# Reading a two-helix minibinder against a TetR-type protein

The starting design was a 64-residue minibinder that laid two helices against a largely helical surface of its target, an HTH tetR-type domain-containing protein from Bacillales.

Target sequence: MKPDLRVVKTKRALHEALVELLKNHSLEQVTISALCRVANVNRGTFYLHYARVEDVFEEYFQEITADLAKSYEEPYRHVKLLNPRELEPSTIRIFHHVQTYVDFYRIVFSKNVPLAYYYMLFDEVRKLLLRDTAAHKQDEIDHELFCSYQANAIVGMIIHWAEHDFAATPDEMNEQLAHILRLDSGRRV

Starting binder sequence: HELTPEQRSALREIILAAEGMASLVRFLRRRSGGGPLSPEEERVLAKQASETAKLDAALMKKLQ

In silico complex, binder last:
């Protein structure tokens, strides 16, 4: 079913307004009145789609994590992410994806939204890694444990990047990850 | 002595896990404003520390 363009425009306006407000306010402090005013959307129109401000943020979170998942759905290249000797396209896309949404990632790693969103982000990354590696091979290490470790490392790199105001480029972040993944490749003779 | 490819991989993974935990700790400390962590923040830290410790133990066996 094709979405109504008026609905798409309204939701985009509400998402953008909410992100702007969350730069200086906690999610609990944002009222429907303030959100609608910044978005230039009638309260009646807001209530056609949402009951609470939190519902708007949850929807936006889902859209952004769906975009993250699309980077892992690129066929074939997601398999290369798990090869420590190669820089994988999904790794490249995760940092490019993050750069597309820096304001959102700043907010997720702030006190302005519930800590639950950190959990949800971590779990999304972990699930993508689990799916991506499930058919690859059996390993002597617990696969779920390995994917949790990898998710923690990737999210930790994003947190670190956010702490430094996303100053590094995605290519520099990819190089850092590739260096770490290849510390032992082709060395020790 | 030279590390095997498996041992080098294990060491790299331990280093990555340690860096991930450091980033998480800094995030939680910023969130708490340098004060005591909330019960929810404590649970996040405990969960991630537990998972990291389990993986470290498994990887340390490869370094023996």
């Amino acid at each position: 079913m094709k979405p109504d363009l008026r609905v798409v425009k309204t939701k985009r306006a509400l998402h953008e307004a909410l992100v702007e407000l969350l730069k200086n306010h906690s999610l609990e402090q944002v009222t429907i009145s303030a959100l609608c005013r910044v978005a230039n959307v009638n309260r009646g129109t807001f209530y056609l789609h949402y009951a609470r401000v939190e519902d708007v943020f949850e929807e936006y979170f889902q859209e952004i994590t769906a975009d993250l998942a699309k980077s892992y759905e690129e066929p074939y290249r997601h398999v290369k992410l798990l090869n420590p000797r190669e820089l994988e396209p999904s790794t490249i896309r995760i940092f490019h994806h993050v750069q597309t949404y820096v304001d959102f990632y700043r907010i997720v790693f702030s006190k302005n939204v519930p800590l639950a969103y950190y959990y949800m982000l971590f779990d999304e990354v972990r699930k993508l890694l689990l799916r991506d590696t499930a058919a690859h091979k059996q390993d002597e290490i617990d696969h779920e444990l390995f994917c949790s470790y990898q998710a923690n490392a990737i999210v930790g790199m994003i947190i670190h990047w956010a702490e430094h105001d996303f100053a590094a480029t995605p290519d520099e972040m990819n190089e850092q990850l590739a260096h770490i993944l290849r510390l032992d490749s082709g060395r020790r003779v | 002595h030279e590390l095997t490819p498996e041992q080098r991989s294990a060491l790299r993974e331990i280093i990555l896990a340690a860096e991930g935990m450091a980033s998480l700790v800094r995030f939680l400390r910023r969130r708490s404003g340098g004060g005591p962590l909330s019960p929810e923040e404590e649970r996040v830290l405990a969960k991630q520390a537990s998972e990291t410790a389990k993986l470290d133990a498994a990887l340390m066996k490869k370094l023996q």

Every structure and every verdict on binding here came from prediction, not measurement.

In the binder's first helix, Phe27 sat among the target's Phe109, Leu115, Tyr118 and Ile159. Nearby, Arg26 and Arg30 formed salt bridges with target Glu163, and Arg31 reached a target loop. The second helix ran back alongside, placing Val44 against target Tyr118 and Tyr119, and Leu55 against target Leu145 and Tyr149. Each step edited the best design so far, initially this one.

## Along both helices

Step 1, asparagine in place of Thr52 together with arginine in place of Lys54, strengthened predicted binding to the target. Thr52 had only grazed target Asn152, whereas Asn52 rested against target Tyr149. Arg54 leaned on target Leu145, which the lysine had hardly reached. Elsewhere, binder Gln48 gained contact with target Asn152, while binder Leu28, Glu41 and Val44 lost theirs with target Leu115. Closer packing along the second helix may have outweighed those losses, though neither edit could be credited alone. Both were carried forward.

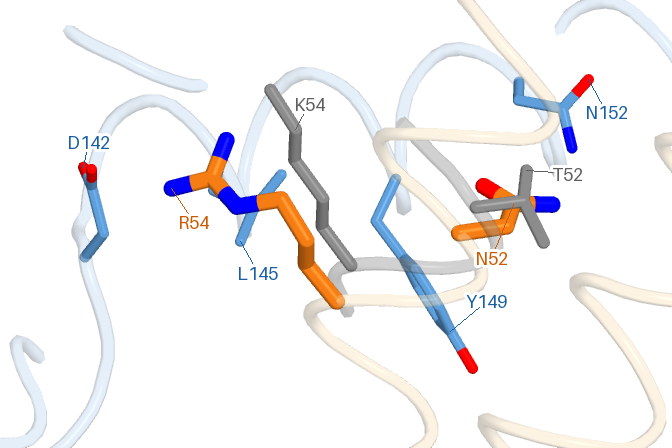
Asparagine in place of Thr52 and arginine in place of Lys54, with old side chains gray, new ones orange, and target residues, including Leu145, Tyr149 and Asn152, blue. Dashes in these pictures mark polar contacts in a single prediction; the text goes by what most predictions agree on, which may be fewer bonds.

In step 2, valine in place of Leu16 and histidine in place of Glu40 produced far looser predicted binding than the best design so far, and were dropped. Leu16 had lain against target Ile180, and Glu40 against target Leu115 and Tyr119. The variant could not be placed reliably, so its contacts were unknown. Valine is shorter than leucine and less comfortable in a helix, which made it a plausible cause, but the histidine could also have contributed.

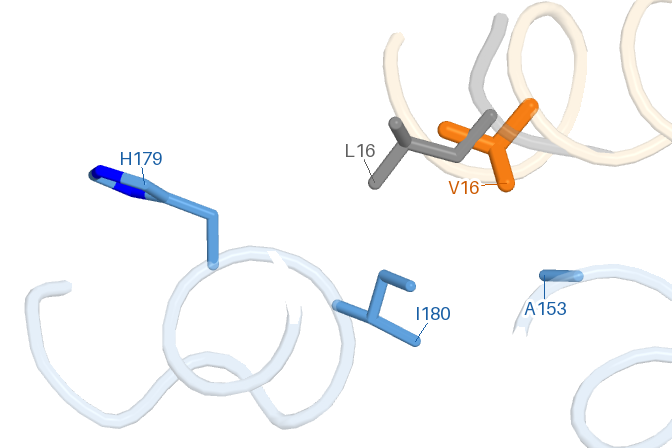
Valine in place of Leu16, laid onto the earlier design's pose, near target Ala153, His179 and Ile180.

The step 3 variant, with glutamate in place of Pro5, was predicted to bind about equally well and was not kept. The proline had no lasting contact with the target. Glutamate formed a salt bridge with target Arg85, and binder Val44 regained target Leu115. A salt bridge at the rim of an interface often earns little, since both charges are already well served by water, and that may have applied here.

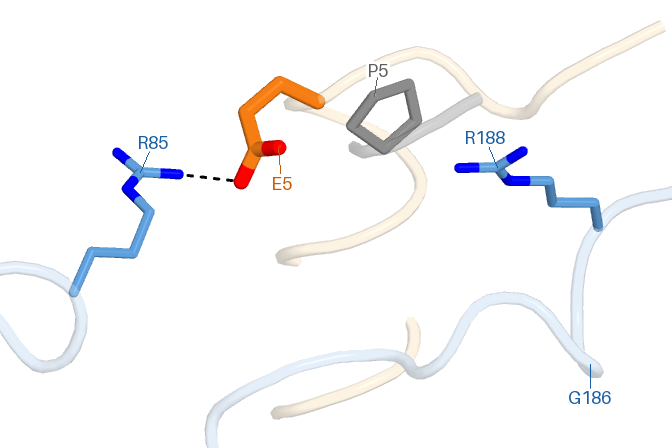
Glutamate in place of Pro5, with target Arg85, Gly186 and Arg188.

## The nonpolar face of the second helix

What lysine in place of Leu55 did in step 4 was reduce predicted binding, so leucine stayed. It had been nestled among target Ile141, Leu145, Phe146 and Tyr149. Lysine kept only Tyr149 from that group and formed a salt bridge with target Glu140, while binder Val44 again picked up target Leu115. The new charge pair apparently could not repay the loss of hydrophobic packing, which shields nonpolar surface from water.

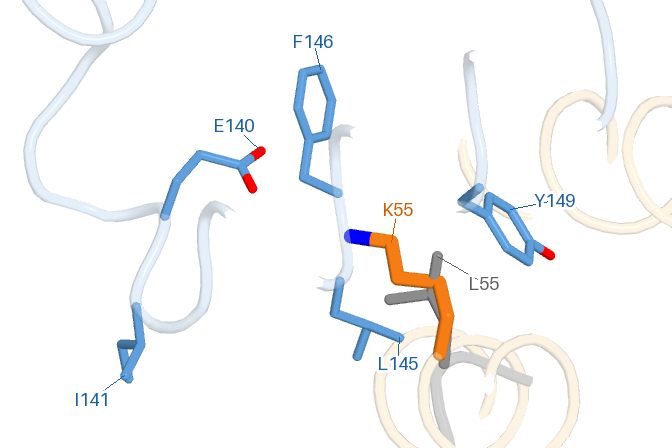
Lysine in place of Leu55, with target Glu140, Ile141, Leu145, Phe146 and Tyr149.

In step 5, the variant with alanine in place of Val44 was predicted to perform worse against the target than the best design so far. Valine had touched both Tyr118 and Tyr119 of the target, but alanine's lone methyl group reached only Tyr119. A distant hydrogen bond from the backbone of binder Glu13 to target Tyr149 also disappeared. Alanine was probably too small to cover the aromatic surface, and valine was retained.

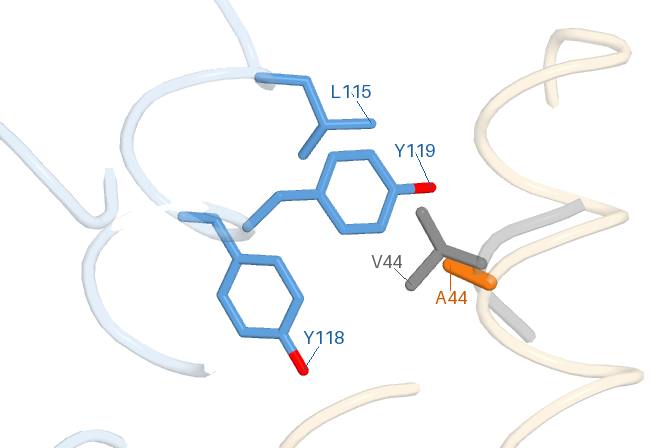
Alanine in place of Val44, with target Leu115, Tyr118 and Tyr119.

## The first helix beside target Phe146

Judged against the best design so far, phenylalanine in place of Glu13 conferred essentially no change in predicted binding in step 6. Glutamate had rested on target Phe146, with a backbone hydrogen bond to target Tyr149. Phenylalanine preserved both and added packing against target Tyr149 and Leu183, while binder Ser9 gained a hydrogen bond to the Leu183 backbone. The richer contacts did not explain the flat result, and the edit was set aside.

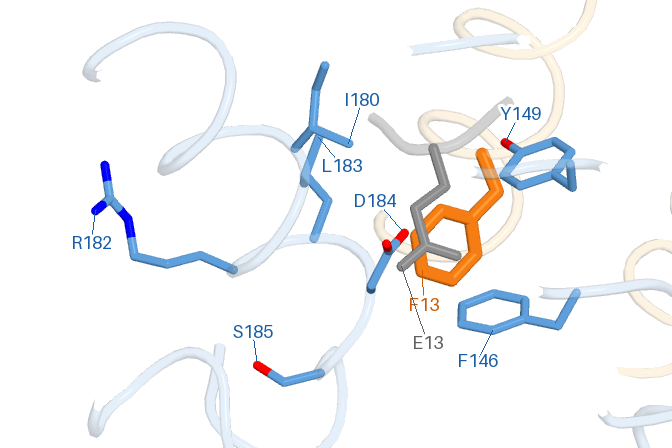
Phenylalanine in place of Glu13, with target residues including Phe146, Tyr149 and Leu183.

Step 7, glutamine in place of Glu13, greatly strengthened predicted binding and was carried forward. Glutamate's contacts gave way to a hydrogen bond with target Gln150. Elsewhere, binder Glu40 gained a hydrogen bond to target Tyr119, binder Asp56 met target Tyr149, and binder Leu55 lost target Ile141.

Glutamine is about the size of glutamate, but it is neutral and can donate hydrogen bonds. Phenylalanine had also removed the charge, without benefit, so the site seemed to favor a side chain that was both uncharged and polar.

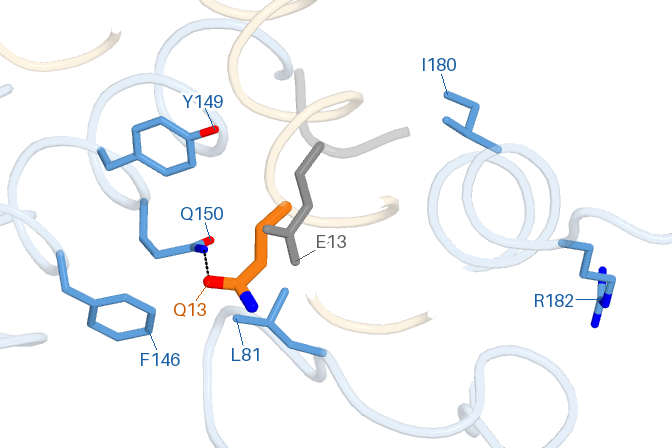
Glutamine in place of Glu13, with target residues including Phe146, Tyr149 and Gln150.

## Around the target helix bearing Leu145, Tyr149 and Asn152

In step 8, asparagine in place of Gly20 and glutamate in place of Leu55, compared with the best design so far, produced much looser predicted binding. No trustworthy bound arrangement emerged, and both edits were discarded. Gly20 had skimmed target Asn152, Ala153 and Gly156, where there may have been little room for a side chain. Leu55 had covered target Leu145, Phe146 and Tyr149, an unlikely home for a carboxylate. Either edit, or both, could have been responsible.

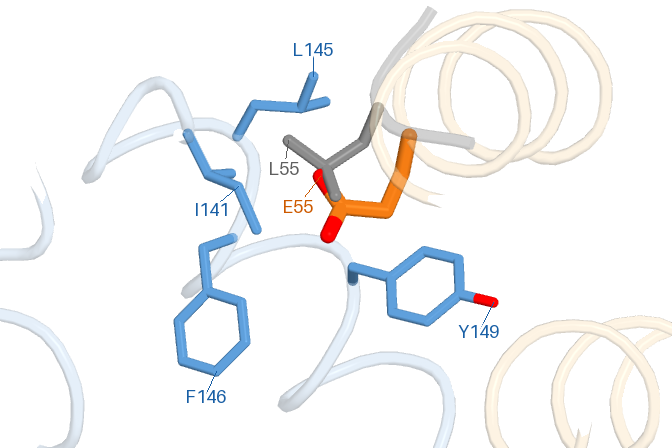
Glutamate in place of Leu55, with target Ile141, Leu145, Phe146 and Tyr149.

The step 9 variant, with methionine in place of Gln48 and phenylalanine in place of Asp56, was expected to bind far worse and was rejected. Gln48 had lain against target Phe122 and Asn152, and Asp56 had touched and hydrogen-bonded to target Tyr149. The variant's position on the target was too uncertain to read. Trading polar groups for nonpolar ones may have left target partners unsatisfied, but this step could not divide the blame.

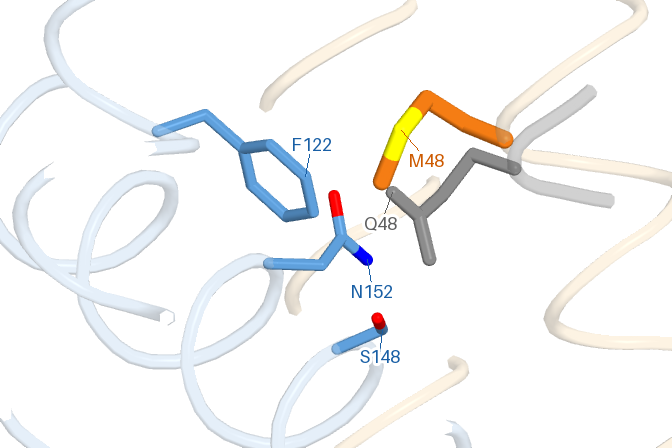
Methionine in place of Gln48, with target Phe122, Ser148 and Asn152.

What methionine in place of Leu11 and phenylalanine in place of Arg54 did in step 10 was leave predicted binding much as it was. Position 11 had no settled target contact before or after. Phe54 leaned on target Leu145 as arginine had, suggesting that a ring and arginine's hydrocarbon stem served similarly there. Binder Glu40 lost its hydrogen bond to target Tyr119. Neither edit was kept.

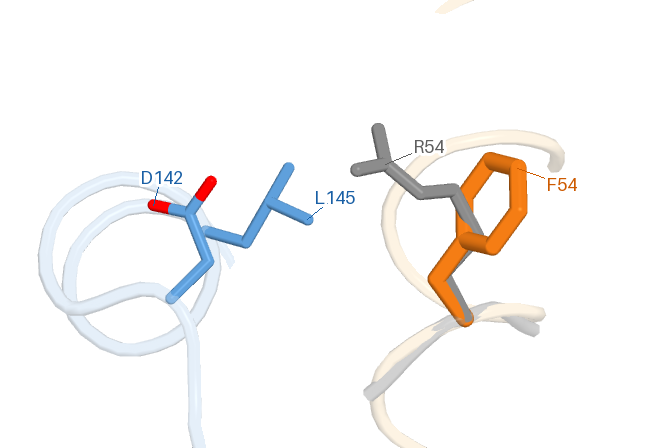
Phenylalanine in place of Arg54, with target Asp142 and Leu145.

Against the target, the step 11 variant with valine in place of Leu55 was predicted to outperform the best design so far, and it took over that role. Valine kept leucine's contacts with target Leu145, Phe146 and Tyr149 and added target Ile141, which binder Ala58 and Leu59 now also reached. A more compact side chain may have let this end of the helix settle closer, while preserving the nonpolar character that lysine and glutamate had given up.

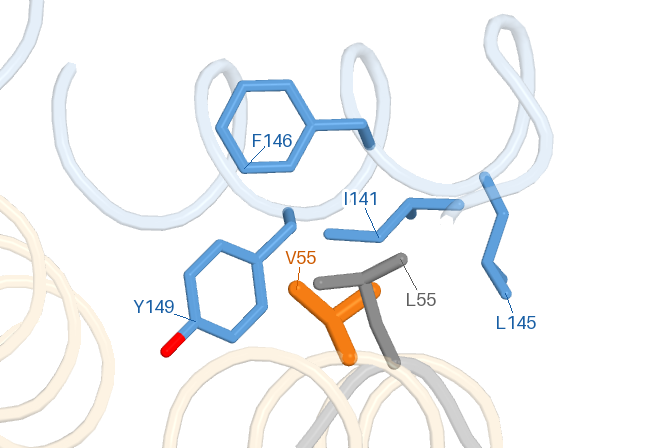
Valine in place of Leu55, with target Ile141, Leu145, Phe146 and Tyr149.

## Charged side chains across the interface

In step 12, valine in place of Arg30 conferred no real change in computed binding relative to the best design so far, and was not adopted. Arginine's packing and salt bridge with target Glu163 vanished, and valine merely brushed target Lys111. Binder Glu41 also lost target Leu115, and binder Val44 lost target Tyr118. Binder Arg26 still paired with Glu163, which perhaps made Arg30 dispensable.

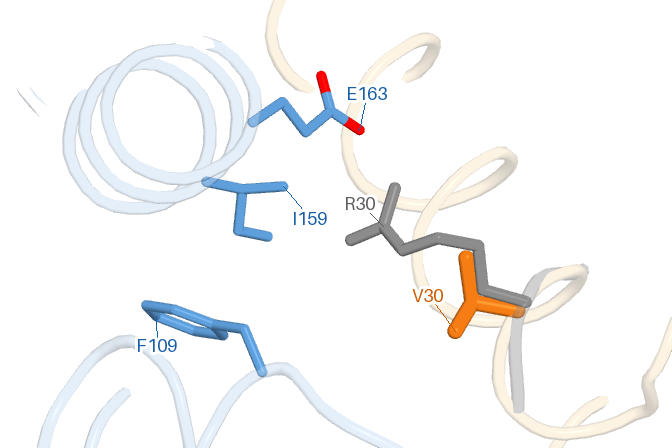
Valine in place of Arg30, with target Phe109, Ile159 and Glu163.

Step 13, phenylalanine in place of Asp56 on its own, weakened predicted binding, so aspartate stayed. The ring scarcely reached target Tyr149 and could not replace aspartate's hydrogen bond to it, a likely source of the decline. Target Asn152 also exchanged a hydrogen bond with the backbone of binder Met21 for one with that of Ala17, and lost contact with binder Gln48. The drop was smaller than in step 9, hinting that the methionine had added harm there, although position 55 had since changed.

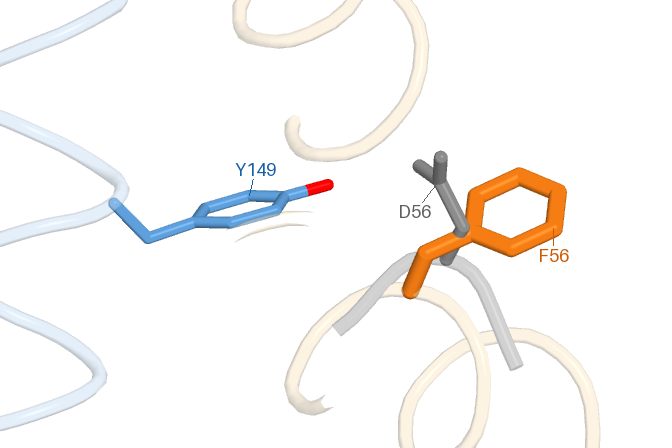
Phenylalanine in place of Asp56, with target Tyr149.

## The target loop and the surface around Phe109

Compared with the best design so far, isoleucine in place of Arg31 produced far looser modelled binding in step 14 and was dropped. Arg31 had hydrogen-bonded to the backbone of target Ser110 and Val113 while lying against target Lys111 and Leu115. The variant had no dependable placement. Isoleucine has neither arginine's reach nor its side-chain hydrogen bond donors, so it probably could not hold the loop. Neighboring arginines thus differed sharply in how well they tolerated a nonpolar replacement.

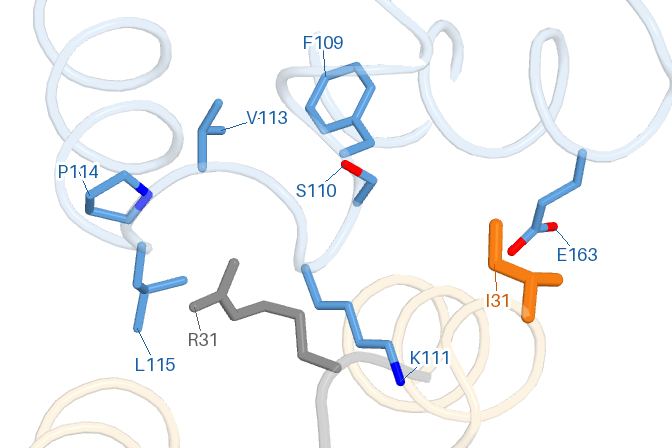
Isoleucine in place of Arg31, laid onto the earlier design's pose, with target residues including Ser110, Lys111, Val113 and Leu115.

The step 15 variant, with alanine in place of Phe27, was predicted to bind much worse and was not kept. The ring had filled the space among target Phe109, Leu115, Tyr118 and Ile159, whereas alanine made only glancing contact with Phe109 and Ile159. The binder shifted, and its Gln13, Met21 and Glu41 lost their respective contacts with target Phe146, Asn152 and Leu115. Such widespread effects suggested that the ring anchored the whole binder.

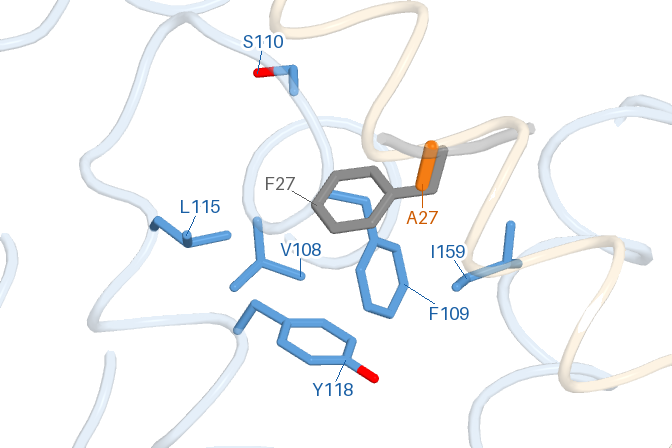
Alanine in place of Phe27, with target residues including Phe109, Leu115, Tyr118 and Ile159.

## Near the start of each helix

What lysine in place of Ser9 did in step 16 was leave expected binding about where it stood. Serine had no consistent target partner, and the longer lysine only grazed target Leu183. Little seemed to be gained or lost, and serine remained.

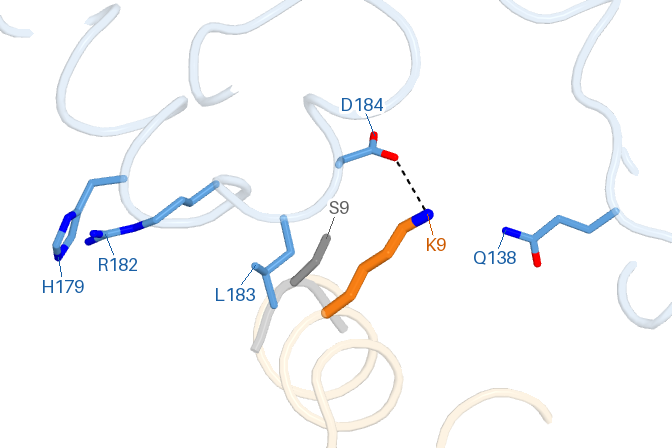
Lysine in place of Ser9, with target residues including Arg182, Leu183 and Asp184.

In step 17, the variant with glycine in place of Glu40 was predicted to perform on par with the best design so far, and was not carried forward. Glutamate had rested on target Leu115 and Tyr119 and hydrogen-bonded to the latter, while glycine hardly met Leu115. Those contacts were apparently worth little, in keeping with step 10, where the same hydrogen bond had gone without evident cost.

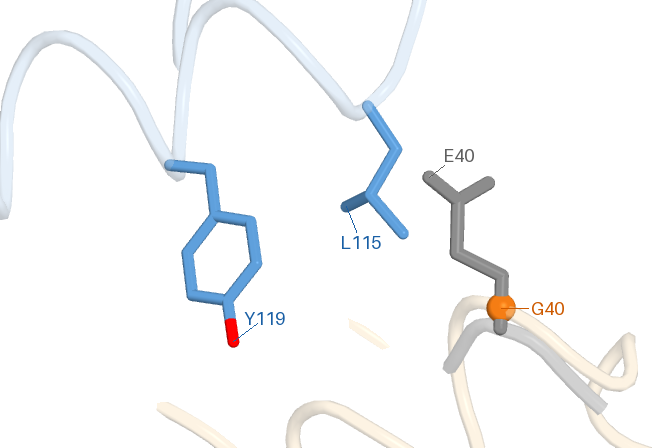
Glycine in place of Glu40, with target Leu115 and Tyr119.

## The interface as a whole

The best design overall came from step 11. It carried glutamine in place of Glu13, asparagine in place of Thr52, arginine in place of Lys54 and valine in place of Leu55. Its predicted binding was far better than the starting design's, and its interface was modelled with confidence. In that model, Gln13 lay against target Phe146, but the hydrogen bond to target Gln150 was not evident, so that bond remained a tentative explanation for step 7.

Final binder sequence: HELTPEQRSALRQIILAAEGMASLVRFLRRRSGGGPLSPEEERVLAKQASENARVDAALMKKLQ

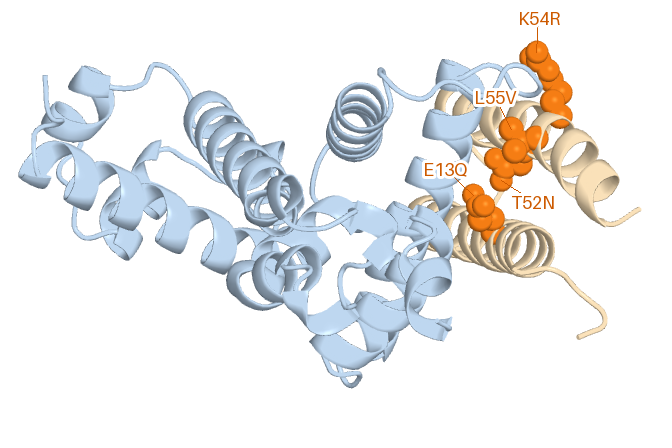
The whole final complex, with the target pale blue, the binder pale orange, and side chains that differ from the start as orange spheres.

On the binder's first helix, the predictions favored a large hydrophobic ring at position 27, an arginine at 31 to bond with the target loop's backbone, and a neutral amide at 13. On the second, they favored valine over alanine at 44, a compact nonpolar residue at 55, and aspartate at 56 to hydrogen-bond with target Tyr149. Binder Asn52 and Arg54 were favored as a pair, and the case for keeping Leu16, Gly20 and Gln48 likewise rested on paired edits. Binder positions 5, 9, 11, 30 and 40 each tolerated a substitution without gain. The changes to avoid, by these predictions, were shrinking 27 or 44 to alanine, putting a charge at 55, and replacing the hydrogen-bonding side chains at 31 or 56 with nonpolar ones.